Researcher: The target is a bacterial shikimate kinase: MSRRPPAAPDPQADLGPSQGPIVLIGPMAAGKSHLAKYMARRYGYGYADSDSLIVQRHGQIPQLFEARGEDEFRRIEAETIAELLEDESLDDSILSLGGGAPMTASVKALLQHQMVAYLEIDERSVRRRLRRAGNRPMLKGDPVQRWRDLMAQRRDTYEALADIRLDASGNRPISRIAEDLHEEIQALRRQDAG

The starting antibody Fv is: VH: QVQLQQSGAELMKPGASVKISCKATGYFSSIDIIEWVKQRPGHGLEWIGEIDLGEGETNYNEKFKGKATFTADTSSNTAYMQLSSLTSEDSAVYYCARTNYLYGLTFDYWGQGTSVTVSS VL: DIKMTQSPSSMYASLGERVTITCKASQDFYSVVSWFQQKPGKSPKTLIYRASNLADGVPSRFSGSGSGQDYSLTISSLEYEDMGIYYCLQYSPELNTFGSGTKLEIK

Structure prediction before any mutation:
């Protein structure tokens, strides 16, 4: 099944290999999908989501996790991410990863060679967003406590991997976060070129 | 592969409401958007708005706020548009289309259209 | 307020002729502009996305170009099957705006 349109001419193709996908990491409820969609609409970036491709190939993630276990899921996830990072049609794309993906050693190694943006969010903002989205099926029990526990495990890794850090806390307009990301991408690409 | 199948033609009375469905079959993901477009006979295409199949987030053309309401059933990959308080100006063919952010594909598949006729 | 000014509104051209249709955007959209073909009684079909990328299954005689506010669709050598109405679309976070359309007929 084709997942690639014909390759787009990159308007900045003369900038060289540093034009690969920009990898977006961060916790659930940070708004990675919303930001990536905004980047695509406003600035013409492509957009890919590793979880979406896993679902396409293997079915829903909770069922996959239940049937095959976490180790096999993480192997499938890492293979999927590696494929997406090698896909030249995703140059100048935002590649969104699942929140746990950067914890896997092989994924960390792949990310050392990519521009990585970490979308941060504080607990107060998460609490507000989870109230608004109260029917999200992947959050069980006390969803804020679950989020907090995951962040305690993951924050250091997100921060260590990030070339760009963005704050989605509060009511910051998505347009401002997107502008900051776009400017940081351009700045880092100019450094590599020059 | 990906197909968008819309509900059948509707003959409606002024003042009534109608609900049009758009069922996606084939590959769809939580990042896909269903776009809604109006085309009156002899006229061009007019964007009504969109709904995110994953999170249900909606975005409406201001002209259609209060006229159109979008919903979605993510378990069946079906989007719905309800048109309220129908008038003759609402007589048109209504299309759904998909926007898939994977590789930046906008309006890449279109439904067959649903004709709505509002009679006097 | 976002507008797409499409021209011409209609045209006649001969088989084999080079045809160009233009759209002018009211502001810079970073080339997030698409082109569609609609044949009578049919749904629109996507030809070009992100200004210059050819959609799957679209003949190579179609091409898109432009940046900033000015965009064009070109058919390098017109064929009979190319008759129809062509639309541009500006795609943005707030509003998607179609051009008014260009009816292409063959002499």
């Amino acid at each position: 099944m084709s997942r690639r349109p014909p390759a787009a001419p990159d308007p900045q193709a003369d900038l060289g290999p540093s034009q690969g996908p920009i990898v977006l990491i961060g916790p659930m409820a940070a708004g990675k999908s919303h930001l990536a969609k905004y980047m695509a609409r406003r600035y013409g970036y492509g957009y890919a989501d590793s979880d979406s491709l896993i679902v396409q190939r293997h079915g829903q993630i909770p069922q996959l996790f239940e049937a095959r276990g976490e180790d096999e899921f993480r192997r499938i996830e890492a293979e999927t991410i590696a494929e997406l990072l090698e896909d030249e049609s995703l140059d100048d794309s935002i590649l969104s990863l699942g929140g746990g993906a950067p914890m896997t050693a092989s994924v960390k190694a792949l990310l050392q060679h990519q521009m990585v943006a970490y979308l941060e969010i504080d607990e107060r903002s998460v609490r507000r967003r989870l109230r608004r989205a109260g029917n999200r099926p992947m959050l069980k029990g006390d969803p804020v406590q679950r989020w907090r526990d995951l962040m305690a495990q993951r924050r250091d890794t997100y921060e260590a991997l990030a070339d760009i850090r963005l704050d989605a806390s509060g009511n910051r307009p998505i347009s401002r976060i997107a502008e900051d990301l776009h400017e940081e991408i351009q700045a880092l690409r100019r450094q590599d070129a020059g | 592969q990906v197909q968008l199948q819309q509900s059948g033609a509707e003959l409606m009375k002024p003042g009534a409401s109608v609900k049009i469905s758009c069922k996606a079959t084939g590959y769809f993901s939580s990042i896909d958007i269903i776009e809604w477009v109006k085309q009156r006979p002899g006229h061009g295409l007019e964007w009504i708005g969109e709904i995110d199949l994953g999170e249900g987030e909606t975005n409406y053309n201001e002209k259609f706020k209060g006229k159109a309401t979008f919903t979605a059933d993510t378990s069946s990959n079906t989007a719905y548009m309800q048109l309220s308080s129908l008038t003759s100006e609402d007589s048109a063919v209504y299309y759904c289309a998909r926007t898939n952010y994977l590789y930046g594909l906008t309006f890449d598949y279109w439904g067959q259209g649903t004709s709505v006729t509002v009679s006097s | 307020d976002i507008k797409m000014t499409q021209s011409p509104s209609s045209m006649y051209a001969s088989l084999g002729e080079r045809v160009t249709i233009t759209c002018k955007a009211s502001q810079d959209f970073y080339s997030v502009v698409s082109w569609f073909q609609q044949k009578p009684g049919k749904s629109p079909k996507t030809l070009i996305y992100r200004a210059s990328n050819l959609a799957d299954g679209v003949p190579s005689r179609f091409s898109g170009s432009g940046s900033g506010q000015d965009y064009s669709l070109t058919i390098s050598s017109l064929e009979y099957e190319d008759m129809g109405i062509y639309y541009c679309l500006q795609y943005s976070p707030e509003l998607n705006t179609f051009g008014s359309g260009t009816k292409l007929e063959i002499k």

Where does it sit?

Modeller: Across the target's helix carrying Lys37, Tyr38 and Arg41, and the neighbouring strand at Tyr47 and Ala48. VH Glu35 and Glu50 form salt bridges with Arg41, VH Asp52 pairs with Lys37, and CDR-H3 reaches along the strand to Asp87. Numbering is sequential along each chain, and residues without VH or VL are the target's. All structures and binding outcomes here are computed, not measured.

Researcher: The first mutant changes VH Tyr27 to His and VH Ile31 to Leu, in CDR-H1. The tyrosine hydrogen-bonds to Ser52's backbone and rests on Gln56; the isoleucine contacts Tyr47 and Asp49. Does this do anything to binding?

Modeller: Yes, it is predicted to strengthen it, so this becomes the parent sequence, the baseline for comparison. The pose shifts, VH His27 has no stable contact, and VH Leu31 keeps Tyr47. These contacts don't explain the gain.

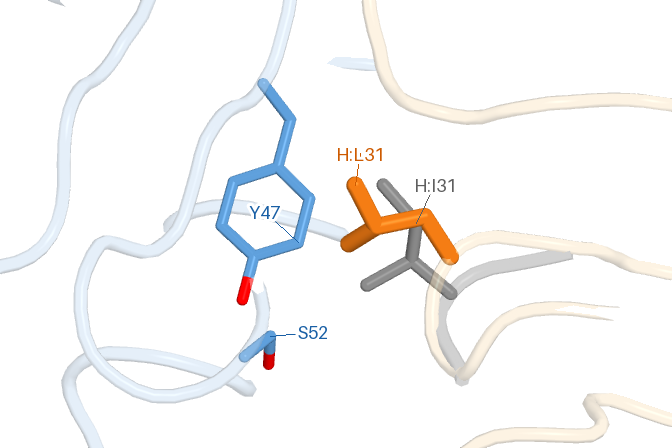
VH Ile31 to Leu near Tyr47 and Ser52, with the old binder overlaid on the new pose; old side chains are gray, new ones orange and target residues blue. Throughout, dashed lines are the polar contacts of just the one model drawn; the description keeps to bonds found in a majority of the models.

Researcher: In CDR-L3, VL Tyr91 lies against Arg41 and hydrogen-bonds to it. How would you categorise VL Tyr91 to Leu?

Modeller: As affinity-reducing, by prediction. Leucine still touches Arg41 but has no hydroxyl. Losing that hydrogen bond may be the cost in this setting, although VH Glu35 and Tyr101 gain bonds to Arg41.

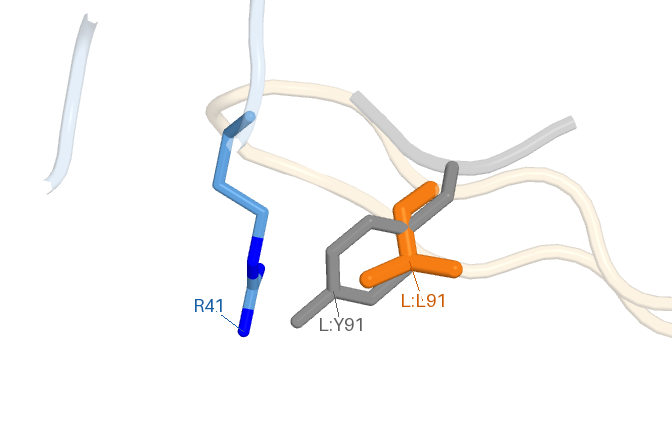
VL Tyr91 to Leu beside Arg41.

Researcher: Take VL Tyr91 to Leu with VH Ser30 to Pro, where the serine hydrogen-bonds to Ser52. Does that push affinity up or down?

Modeller: Down, in the model. Both hydrogen bonds go, the pose moves, and VL Ser92 and Pro93 lose their hold on Arg41. The proline only grazes Lys37, and its own effect is unclear.

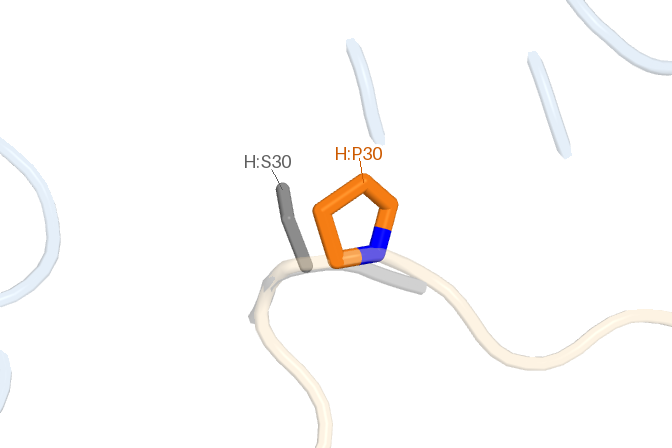
VH Ser30 to Pro, with the old binder overlaid on the new pose.

Researcher: VH Phe28 has no stable target contact. What happens to binding with VH Phe28 to Ile?

Modeller: It is predicted to fall sharply, and no reliable pose emerges. The ring might support CDR-H1 in this parent sequence, but the contacts offer no explanation.

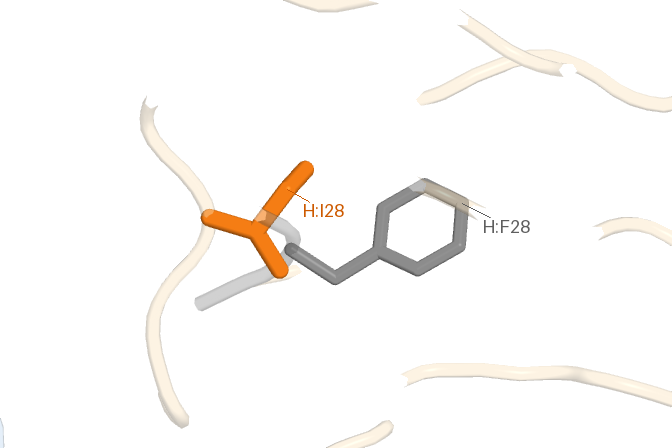
VH Phe28 to Ile, with no target residue close enough to show.

Researcher: Classify VH Tyr109 to Glu with VL Arg50 to Leu. The tyrosine makes no lasting contact, while the CDR-L2 arginine rests on Gly44.

Modeller: Predicted binding is decreased. Neither replacement engages the target, the pose shifts, and VH Tyr103 leaves Leu90. Losing the Gly44 contact may contribute.

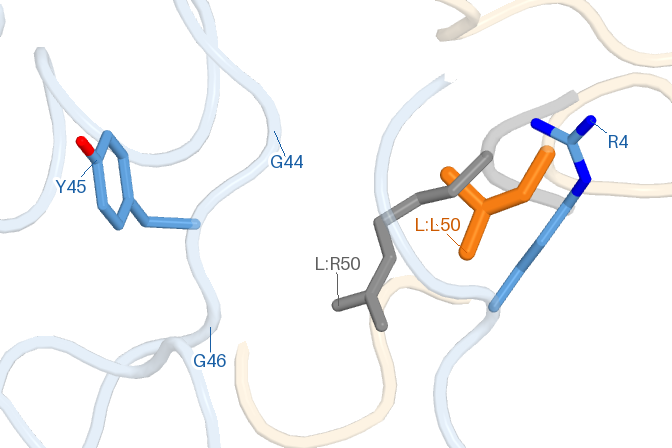
VL Arg50 to Leu near Arg4, Gly44, Tyr45 and Gly46.

Researcher: VL Ser31, in CDR-L1, makes no lasting contact either. Does VL Ser31 to Lys affect binding at all?

Modeller: Yes, predicted binding strengthens, and the lysine joins the parent sequence. It forms no stable contact itself. Attraction to nearby Asp14 is conceivable, but speculative.

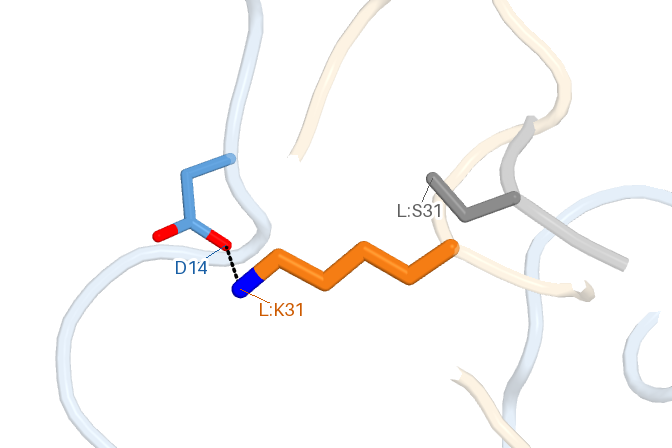
VL Ser31 to Lys near Asp14.

Researcher: VH Tyr101 sits against Lys37, Ala40 and Tyr47, and VL Arg50 now hydrogen-bonds to Gly44's backbone. Categorise VH Tyr101 to Leu with VL Arg50 to Ser.

Modeller: Strongly affinity-reducing, the model predicts. The pose changes, the leucine misses Ala40, and the serine loses Gly44. A broad ring probably bridges helix and strand better, and serine lacks arginine's reach, though either loss could dominate.

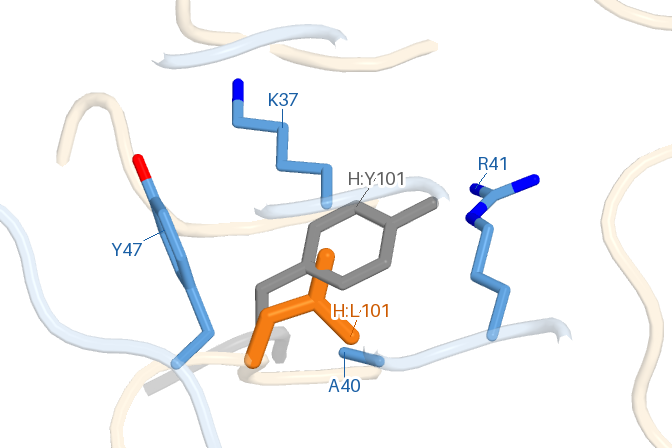
VH Tyr101 to Leu among Lys37, Ala40, Arg41 and Tyr47.

Researcher: Consider VH Phe28 to Ile, plus VH Thr99 to Leu and VH Leu105 to Pro in CDR-H3. None of the old residues holds a contact. Up or down?

Modeller: Predicted affinity goes up, and all three are kept. In a shifted pose, VH Leu99 meets Arg41 and VH Pro105 meets Ala40 and Arg41. Nonpolar side chains plausibly suit the arginine's hydrocarbon stem, though no single mutation can take credit. VH Ile28 makes no contact, and its earlier penalty evidently depends on context.

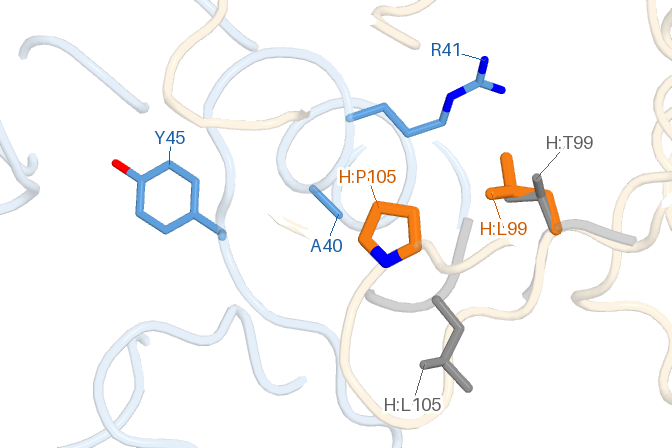
VH Thr99 to Leu and VH Leu105 to Pro near Ala40, Arg41 and Tyr45, with the old binder overlaid on the new pose.

Researcher: VH Gly104 just brushes Gly46 and Tyr47. What happens with VH Gly104 to Tyr?

Modeller: Binding likely goes up, and the tyrosine is carried forward. Its ring covers Pro6, Tyr45 and Gly46, and its backbone bonds to Arg3. The pose adjusts, pairing VH Tyr103's backbone with Tyr47's. Since Gly46 has no side chain, it probably leaves room for a flat ring.

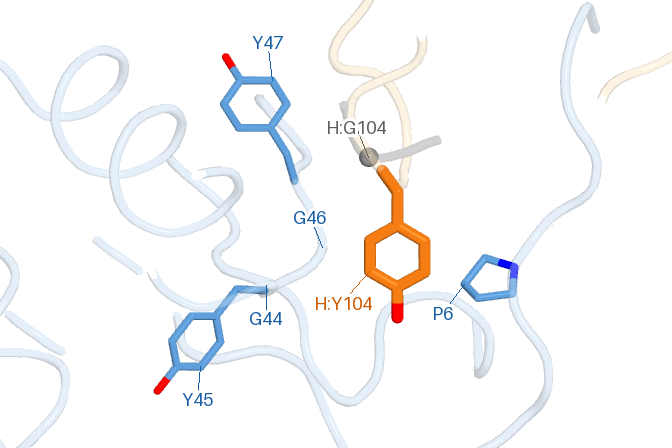
VH Gly104 to Tyr near Pro6, Tyr45, Gly46 and Tyr47.

Researcher: Classify VH Asp52 to Leu, VH Leu102 to Ile and VL Tyr49 to Leu together. The aspartate pairs with Lys37, the leucine's backbone bonds to Arg3, and the framework tyrosine contacts Arg3 and Arg4.

Modeller: Greatly decreased, in the prediction. All those interactions go as the pose moves, and VH Leu99 leaves Arg41. Leucine cannot balance Lys37's charge, which is one plausible cause among several.

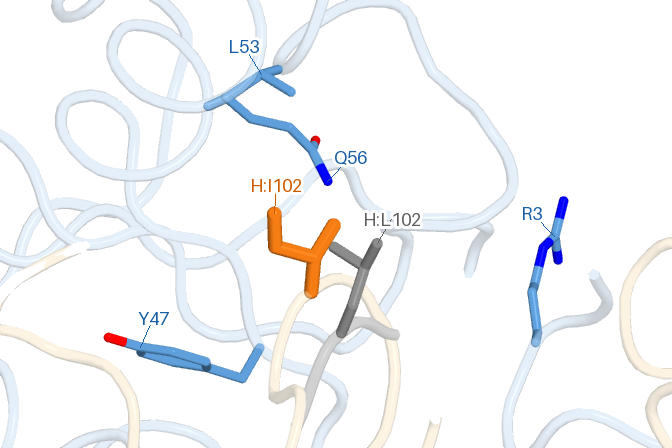
VH Leu102 to Ile near Arg3, Tyr47, Leu53 and Gln56.

Researcher: VH Ser30 now only skims Ser52, and VH Leu102 has that backbone bond to Arg3. Does VH Ser30 to Glu with VH Leu102 to Tyr change binding?

Modeller: Yes, it is expected to weaken it. The glutamate finds no partner. The tyrosine settles on Ala48, but its neighbour VH Tyr103 loses a hydrogen bond to Asp87, and VH Leu99 loses Arg41. CDR-H3 may be seated less well.

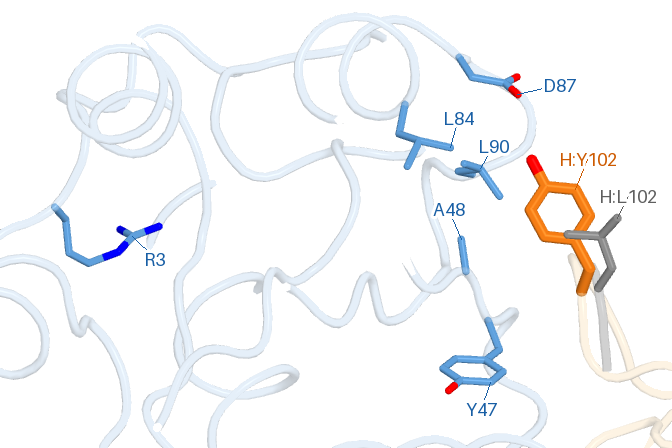
VH Leu102 to Tyr near Tyr47, Ala48, Asp87 and Leu90.

Researcher: Categorise VL Tyr91 to Leu with VL Asn96 to Met. Both old residues hydrogen-bond to Arg41, the tyrosine now through its backbone.

Modeller: Affinity-enhancing, as modelled, and both enter the parent sequence. VL Leu91 keeps the backbone bond, while the methionine only grazes Arg41. VL Ser92 gains a backbone bond to Arg41, and VL Glu94 gains a hydrogen bond to Tyr38 and a salt bridge with Arg42. With the tyrosine's hydroxyl no longer bonding the target, leucine may cost less than before.

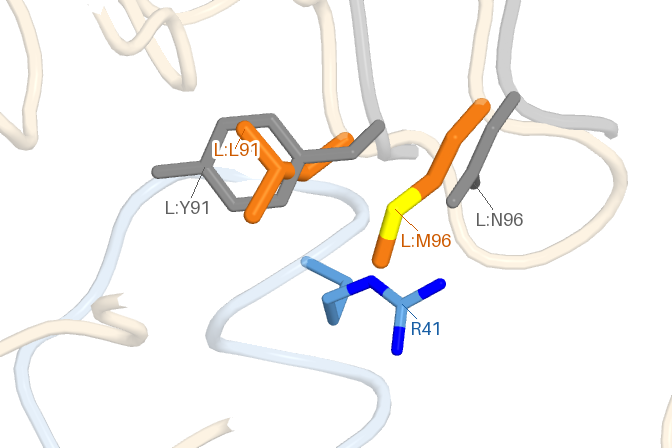
VL Tyr91 to Leu and VL Asn96 to Met around Arg41.

Researcher: What about VH Tyr103 to Trp, VL Arg50 to Thr and VL Glu94 to Val? The tyrosine bonds to Tyr47 and Asp87 and touches Ser89 and Leu90, the arginine holds Gly44, and the glutamate holds Tyr38 and Arg42. Up or down?

Modeller: Far down, by prediction. Tryptophan keeps the Tyr47 backbone bond and lies on Ala48 and Leu90, but loses Asp87. Threonine and valine make no stable contact. Removing polar links at three places probably outweighs the larger ring.

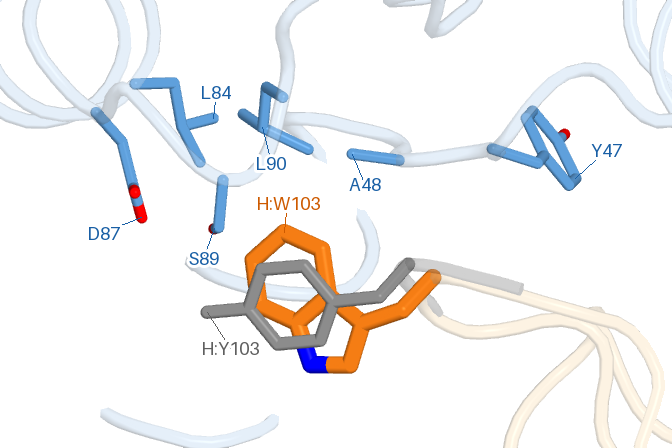
VH Tyr103 to Trp near Tyr47, Ala48, Asp87 and Leu90.

Researcher: What happens with VH Asp52 to Leu, VH Leu102 to Val and VH Tyr104 to Glu? The old residues contact Lys37, Ala48, and Tyr45 with Gly46, respectively.

Modeller: Binding likely drops a long way. The salt bridge disappears, the glutamate finds no partner, and the valine moves to Ser52 and Leu53 in an altered pose. VH Leu99 and Tyr101 lose interactions with Arg41. Losing a charge pair and a ring together may unseat the binder.

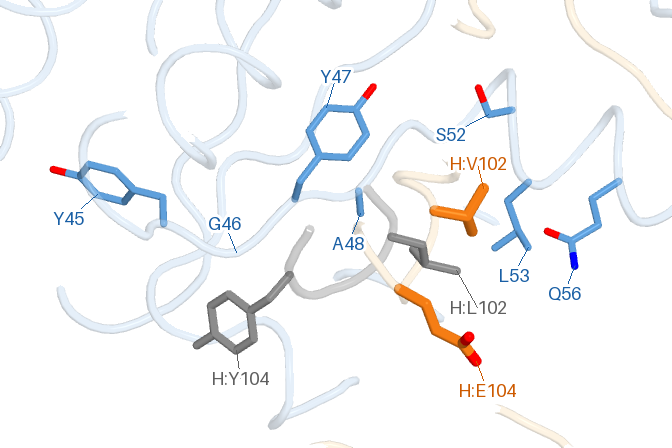
VH Leu102 to Val and VH Tyr104 to Glu near Tyr45, Gly46, Ser52 and Leu53.

Researcher: Classify VH Leu102 to Phe with VL Pro93 to Trp. The leucine rests on Ala48, the proline on Tyr38, Arg41 and Arg42.

Modeller: Essentially unchanged in the prediction, so the parent sequence stays. Phenylalanine adds Leu53. Tryptophan keeps Arg42 and bonds to Arg41 through its backbone, but gives up Tyr38, and VH Glu50 loses its salt bridge. Gains and losses may cancel.

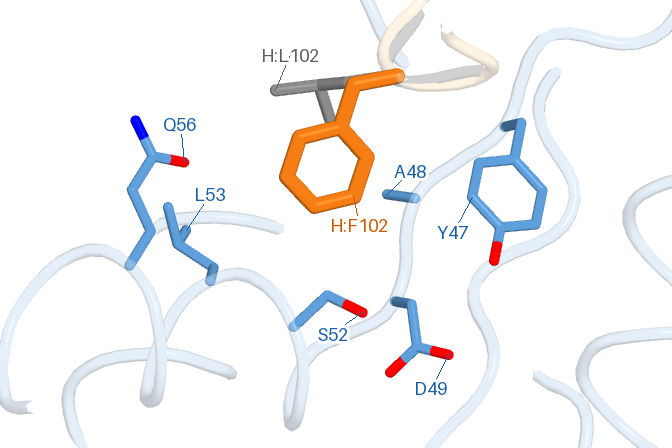
VH Leu102 to Phe near Tyr47, Ala48 and Leu53.

Researcher: VH Leu99 contacts Arg41, and VH Tyr104 covers Tyr45 and Gly46. Does VH Leu99 to Phe with VH Tyr104 to Gln do anything?

Modeller: Yes, it greatly weakens predicted binding. Phenylalanine still reaches Arg41, but glutamine has no stable contact, the pose shifts, and VH Tyr103 loses its bonds to Tyr47 and Asp87. That fits a ring at VH 104 steadying the loop, although crowding at VH 99 could contribute.

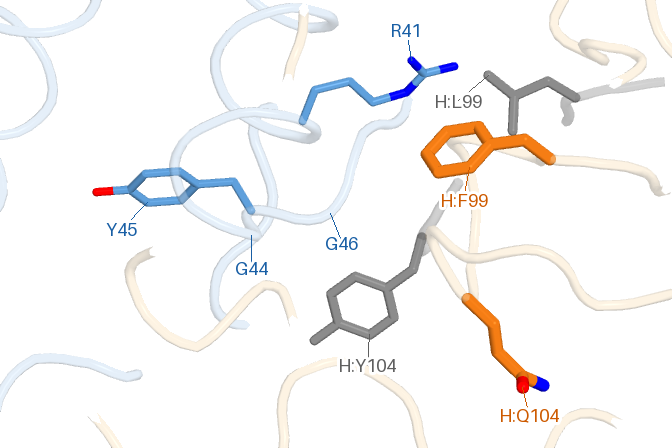
VH Leu99 to Phe and VH Tyr104 to Gln near Arg41, Tyr45 and Gly46.

Researcher: In CDR-H2, VH Glu57 only just reaches His34. How would you categorise VH Glu57 to Asp?

Modeller: Affinity-neutral, by prediction, and it isn't kept. The shorter acid loses a marginal contact that probably contributes little.

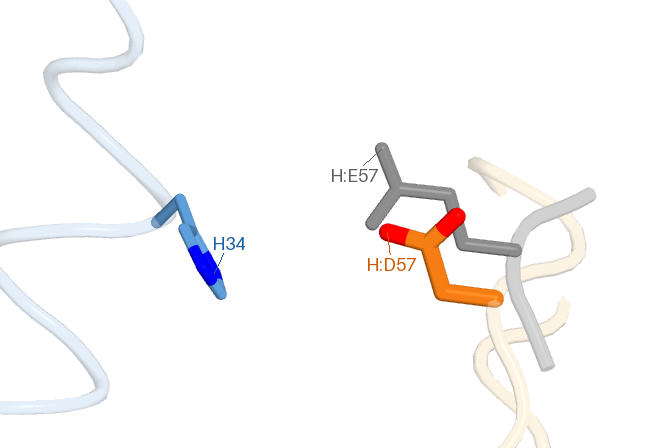
VH Glu57 to Asp near His34.

Researcher: Which design comes out best overall?

Modeller: The one with VH His27, Ile28, Leu31, Leu99, Tyr104 and Pro105, and VL Lys31, Leu91 and Met96. It has a confidently modelled interface and is predicted to bind far better than the start: VH: QVQLQQSGAELMKPGASVKISCKATGHISSLDIIEWVKQRPGHGLEWIGEIDLGEGETNYNEKFKGKATFTADTSSNTAYMQLSSLTSEDSAVYYCARLNYLYYPTFDYWGQGTSVTVSS VL: DIKMTQSPSSMYASLGERVTITCKASQDFYKVVSWFQQKPGKSPKTLIYRASNLADGVPSRFSGSGSGQDYSLTISSLEYEDMGIYYCLQLSPELMTFGSGTKLEIK

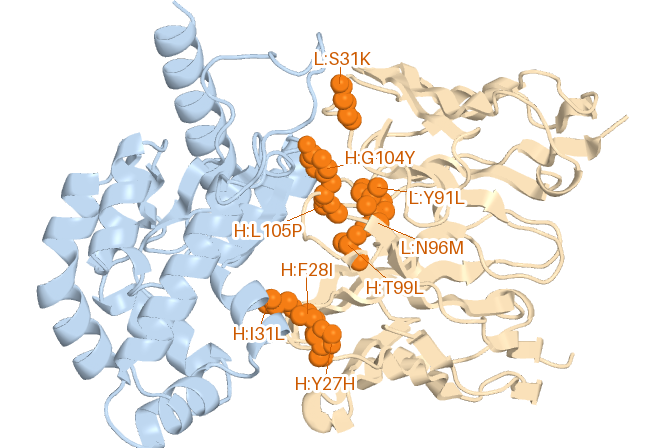
The final complex, with the target pale blue, the binder pale orange and side chains differing from the start as orange spheres.

Researcher: So what does this target want from a binder?

Modeller: The predictions favor surrounding Arg41 with an acid at VH 50, nonpolar side chains at VH 99 and 105, and hydrogen bonds from VH Tyr101 and the backbone of VL 91 and 92. Acids at VH 52 and VL 94 suit Lys37 and Arg42, and VL Arg50 reaches Gly44's backbone.

Along the strand they favor tyrosines: VH 101 bridging to the helix, VH 103 bonding to Tyr47 and Asp87, and VH 104 covering Tyr45 and Gly46. That last ring has direct support from a single mutation, whereas most other preferences are inferred from combinations.

They argue against replacing those acids with hydrophobic residues, shortening VL Arg50, or trading the rings for leucine, glutamate or glutamine. Extra bulk at VH 102 shows no benefit, and mutations at VH 28 and VL 91 need judging alongside the rest of the sequence.